# Shaping a Minibinder for a PRC-Barrel Protein

The target is a PRC-barrel domain-containing protein from Brachybacterium, and the sequence used here may cover just one domain. The binding site combines helical segments rich in hydrophobic side chains with neighbouring loops and a little strand surface, and it includes acidic residues.

Target sequence: MTRRIPAPQHVLELSGATVHGSDGEHVGRVRDIYLHDATGELAAITVSVGRLRGRTVLLPAVAIAPGALTELFDTPSQALTLVVDAAAARAGAAPPDTAHADPQTLRMAARALGIEDAPV

The starting design is a helical minibinder of 92 residues: SRAELEEVARKFEKYFRRKGVKVSEELARRLRRIIGEMGVEDFLRSMAIRGLVPLLMFLQEAGERGMSPEEISRRVLEMLSELKRGWRRRRQ

All structures and outcomes here are computed predictions about the interface, not laboratory measurements. Each round makes a change to the binder and compares the result with the incumbent, the best design so far.

## 1. I49->M

What happens when I49->M puts a flexible side chain in place of a branched one in the binder's third helix? The modelled interface deteriorates. Isoleucine rests against target A61 and V62, whereas the methionine variant cannot be placed reliably on the target. In this setting, the stiffer side chain may hold that hydrophobic patch better. The starting design remains the incumbent.

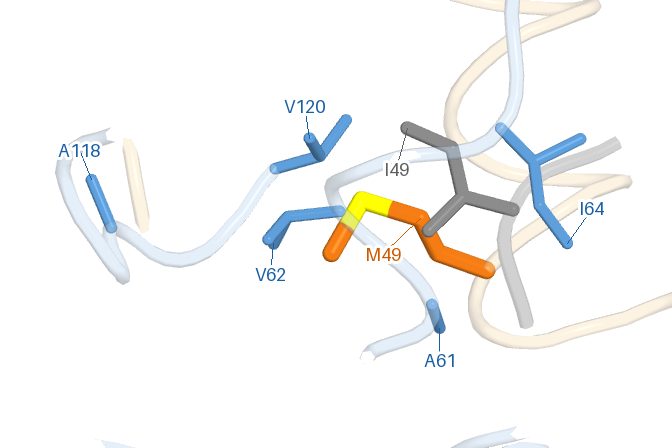
I49->M near target A61, V62 and I64, with the old side chain in gray, the new one in orange and target residues in blue. Here and below, any dashes link polar atoms that lie close in one sampled model; a bond that most other predictions lack is treated as absent in the text.

## 2. L44->I

Does L44->I, which only moves a branch point in a third-helix side chain, make a difference? It does, and predicted affinity falls. Leucine lies against target L69, but with isoleucine the binder's position becomes uncertain. Branching next to the backbone may suit both the helix and that contact less well, so leucine stays.

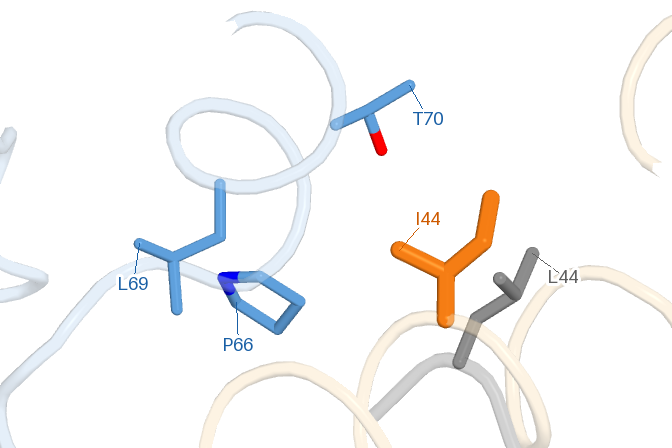
L44->I beside target P66, L69 and T70.

## 3. F12->W

How does the first helix respond to a larger aromatic group, F12->W? The change is predicted to be damaging and is dropped. Phenylalanine meets target L69 and F73, a natural hydrophobic pairing. Tryptophan yields no dependable arrangement of the complex, perhaps because its double ring needs more room than the patch offers.

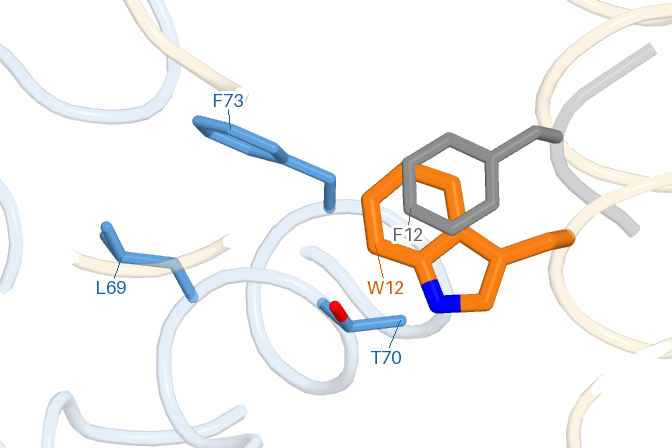
F12->W with target L69, T70 and F73.

## 4. R89->V

And R89->V, near the end of the fourth helix? The modelled interface deteriorates, and the incumbent stands. Arginine only grazes target T39, yet the valine variant has no well-defined placement. So faint a contact does not explain the result, though valine's low preference for helices could contribute.

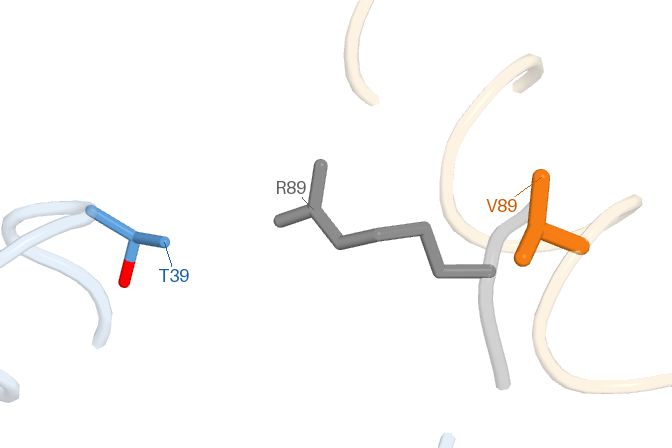
R89->V next to target T39.

## 5. L52->K

What follows when L52->K brings a positive charge into the third helix? Predicted affinity falls. Leucine nestles against target L69 and L72, and the lysine variant finds no convincing fit. Burying a charge among those leucines would probably cost favourable interactions with water and return little. Leucine is retained.

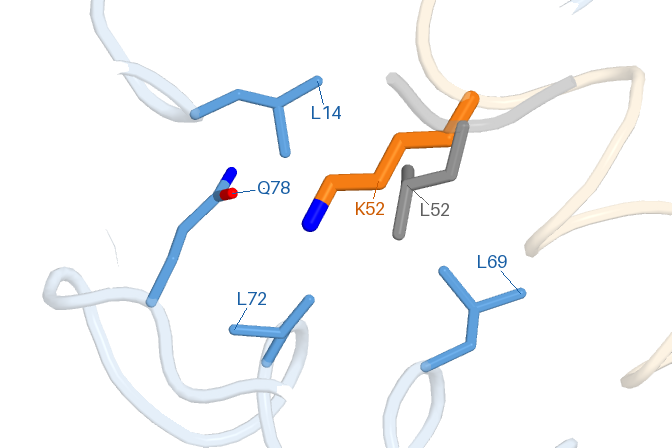
L52->K among target L14, L69, L72 and Q78.

## 6. R50->V

Suppose the third helix loses a charge instead: how does R50->V fare? It is predicted to be damaging. Arginine lies along target E41 and V120, hydrogen-bonds to the backbone of V120, and makes a backbone-to-backbone hydrogen bond with target L42. Valine leaves the complex poorly defined, plausibly because a short, nonpolar side chain offers little to these polar groups. The starting design still leads.

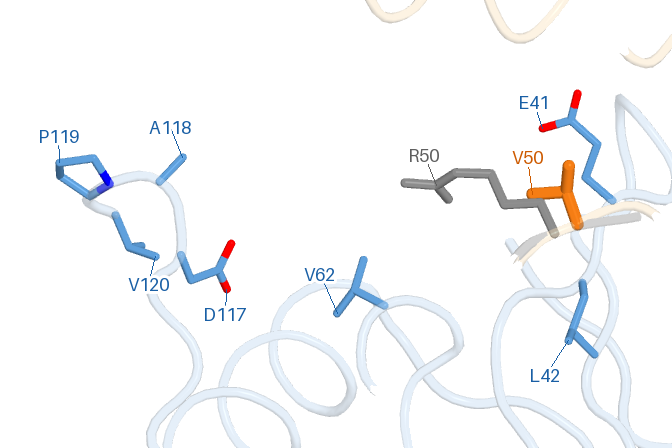
R50->V with target residues including E41, L42 and V120.

## 7. M57->F

Can one hydrophobic residue stand in for another in the third helix, as in M57->F? Here the modelled interface deteriorates, so methionine stays. It reaches target A7, V11 and I33, and its flexible chain may follow that surface in a way a rigid ring cannot. The variant's own contacts are too uncertain to describe.

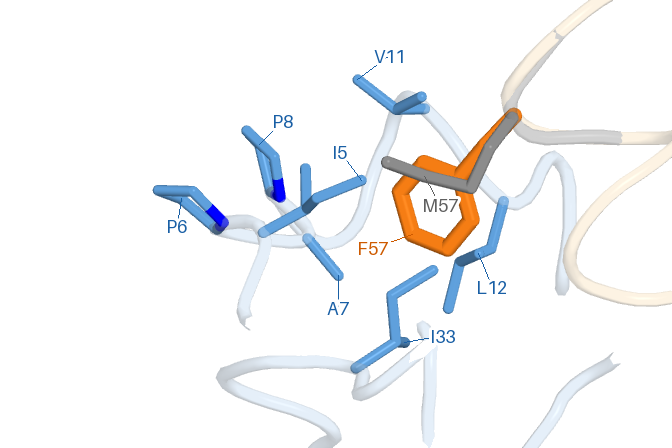
M57->F, with the variant laid onto the earlier design's pose, near target A7, V11 and I33.

## 8. R50->H

What does histidine do at binder position 50, with R50->H? The modelled interface improves, and this variant becomes the incumbent. Histidine gives up arginine's links to target L42 and V120, but stays against target E41 and forms a hydrogen bond to it. Taken with the valine result, this suggests that the position favours a compact polar partner for the glutamate.

The whole binder also shifts. Its K11 now meets target T70 and D74, and its Y15 hydrogen-bonds to target E13. Meanwhile binder A48, L52 and V53 lose touch with target P66, L72 and I33, respectively. The benefit may therefore owe something to the new seating.

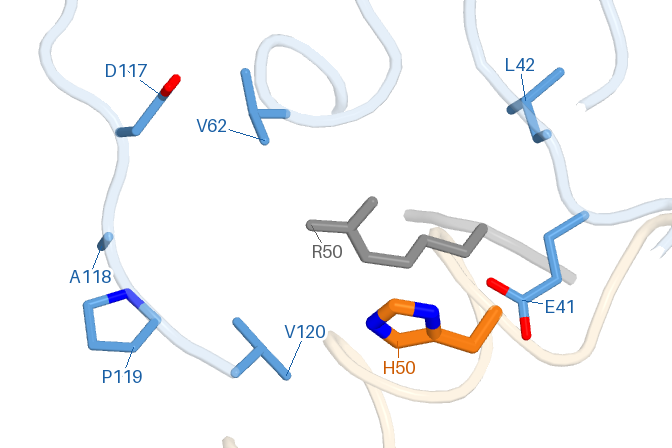
R50->H with target residues including E41, L42 and V120.

## 9. R90->W

With H50 in place, what comes of R90->W in the fourth helix? Predicted affinity falls. Arginine leans on target V120 and hydrogen-bonds to its backbone, while tryptophan keeps no consistent contact with the target. A long, flexible hydrogen-bond donor seems better able to reach the end of the target chain, and arginine is kept.

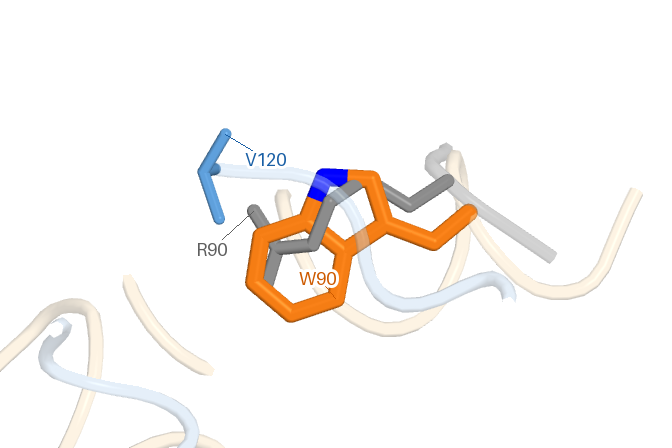
R90->W beside target V120.

## 10. K19->H

How does histidine fare in the first helix, with K19->H? The modelled interface deteriorates sharply. Lysine forms a salt bridge with target E13, and the histidine variant has no trustworthy placement. Being shorter and mostly uncharged at neutral pH, histidine probably cannot sustain that pairing. The incumbent keeps its lysine.

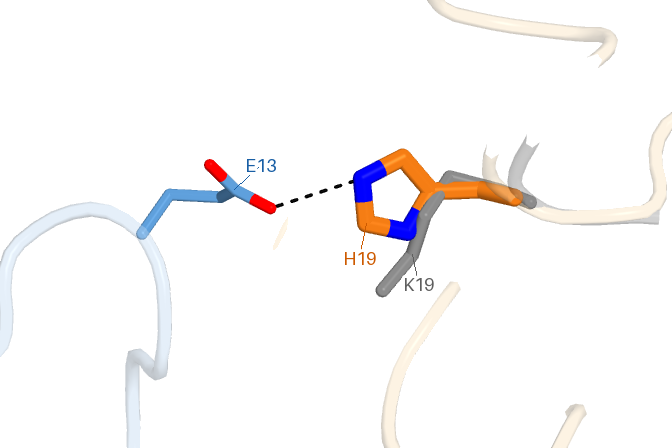
K19->H beside target E13.

## 11. A48->L

What if A48->L enlarges a small side chain in the third helix? Predicted affinity rises substantially. Alanine touches target L69, whereas leucine reaches target I64, and neighbouring binder I49 gains a backbone-to-backbone hydrogen bond with target L42. Leucine likely fills hydrophobic space that alanine leaves open, helping this stretch settle against the target. The new incumbent carries A48->L + R50->H.

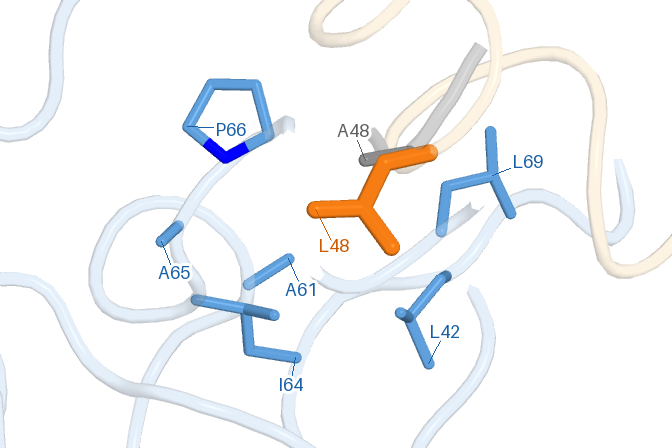
A48->L among target L42, I64, P66 and L69.

## 12. P54->L

Proline is unusual within a helix, so what does P54->L do to the third one? It is predicted to be severely damaging and is not kept. Proline sits against G40 and E41 in a target loop, and with leucine the complex is no longer reliably defined. The compact ring, or the local helix shape it imposes, may be what fits this loop.

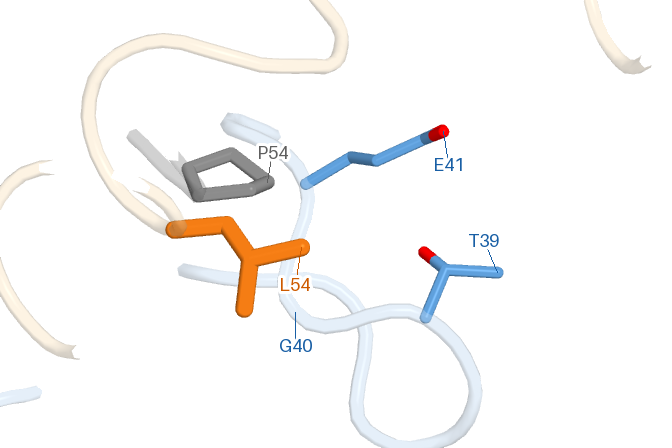
P54->L near target T39, G40 and E41.

## 13. Q60->E

Further along the third helix, does the negative charge of Q60->E matter? The change is predicted to be tolerated, leaving the design about level. Glutamine and glutamate both merely brush target Q9 and H10, so the position appears peripheral. With no clear gain, the incumbent retains glutamine.

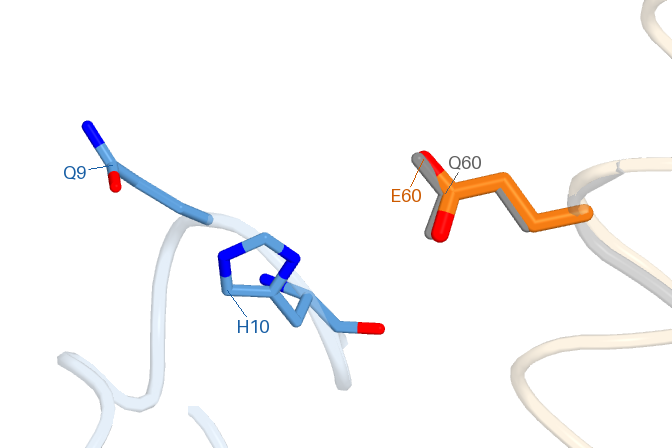
Q60->E alongside target Q9 and H10.

## 14. I49->M

How does I49->M behave now that binder L48 and H50 flank it? This time it is predicted to be advantageous. In the incumbent, isoleucine touches target V120 and has the backbone hydrogen bond to target L42. Methionine trades these for contact with target A61 and V62, while target L69 gains binder L48 as a partner and loses binder F12.

The change is the same as in round 1, but the surroundings differ. Methionine's length may reach a patch that isoleucine no longer touches, although the comparison cannot tell us which neighbour makes the difference. M49 joins the incumbent.

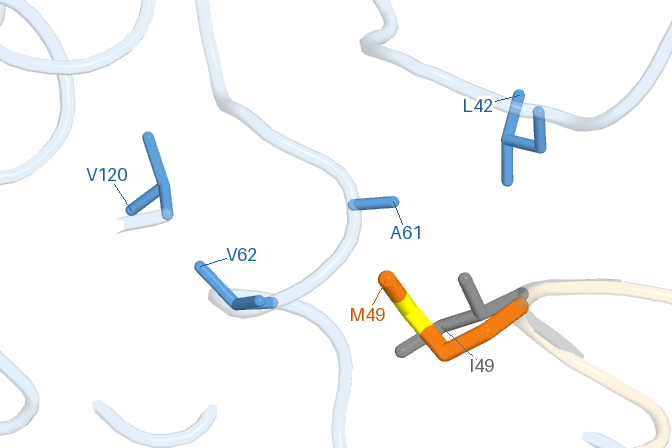
I49->M with target L42, A61, V62 and V120.

## 15. L44->Q

What about a polar residue at binder position 44, through L44->Q? Predicted affinity falls. Leucine now spans target P66 and L69, while glutamine holds on to P66 alone. Together with the isoleucine result, this suggests that both hydrophobicity and shape count here. Leucine stays.

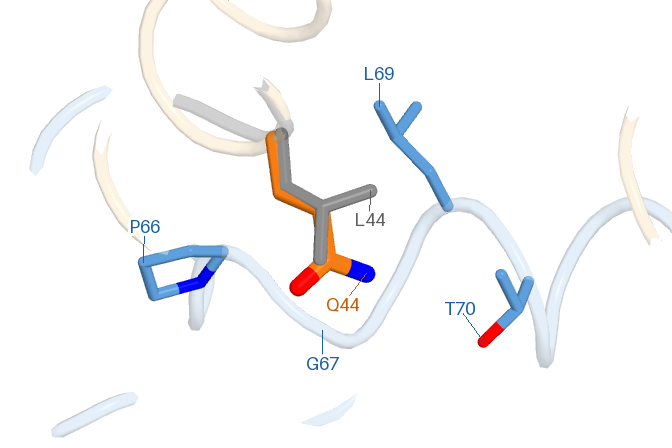
L44->Q near target P66, G67, L69 and T70.

## 16. P54->L

With M49 in the binder, what is the effect of P54->L? The modelled interface again deteriorates. Proline's contacts with target G40 and E41 disappear, leucine finds no lasting partner, and binder L56 comes away from target V11. That more distant loss fits the idea that proline helps position the helix. The incumbent is unchanged.

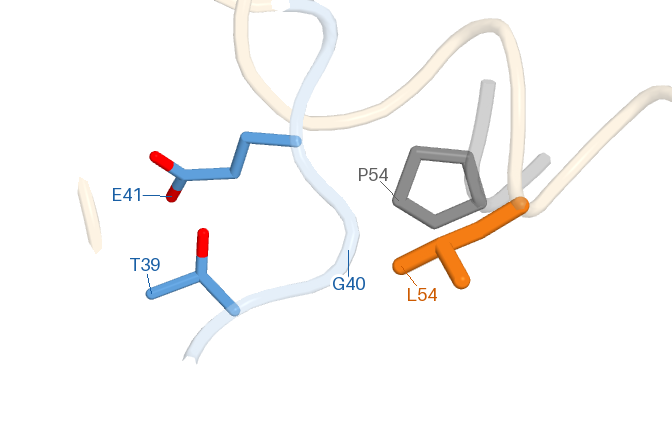
P54->L beside target T39, G40 and E41.

## The resulting design

The best design of the series carries A48->L + I49->M + R50->H. Its modelled interface is greatly improved over that of the starting design and is predicted with confidence.

Final sequence: SRAELEEVARKFEKYFRRKGVKVSEELARRLRRIIGEMGVEDFLRSMLMHGLVPLLMFLQEAGERGMSPEEISRRVLEMLSELKRGWRRRRQ

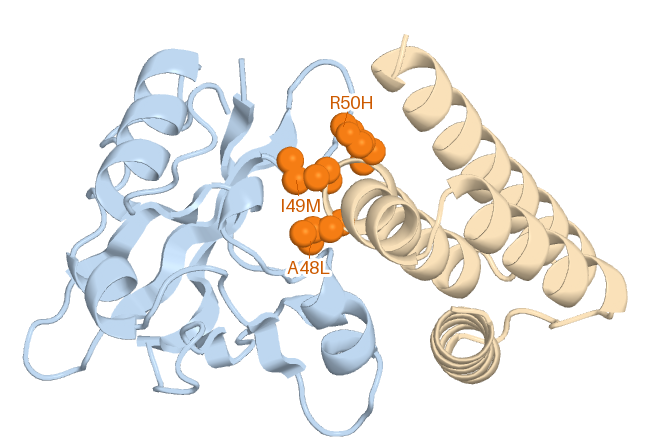
The whole final complex, with the target in pale blue, the binder in pale orange and the side chains that differ from the start as orange spheres.

## What does this target want from a binder?

The predictions favour a hydrophobic face on the binder's third helix. Binder L44 covers target P66 and L69, L48 reaches target I64 and L69, M49 meets target A61 and V62, and L52 lies against target L69 and F73. Methionine at 49 is favoured with L48 and H50 present, but not in the starting design. From the first helix, F12 and Y15 add aromatic contact with target F73.

Around that face, the predictions favour a different partner for each glutamate. Target E13 takes a salt bridge from binder K19 and a hydrogen bond from binder Y15, while target E41 takes a hydrogen bond from the compact H50. Binder P54 suits the target loop at G40 and E41 in both settings tried.

The computed results argue most strongly against histidine at binder position 19 and leucine at 54. They also disfavour lysine at 52, glutamine or isoleucine at 44, valine at 50 or 89, and bulkier aromatics at 12, 57 or 90. Each preference belongs to the setting in which it is tested, so a change can deserve another look once its neighbours differ.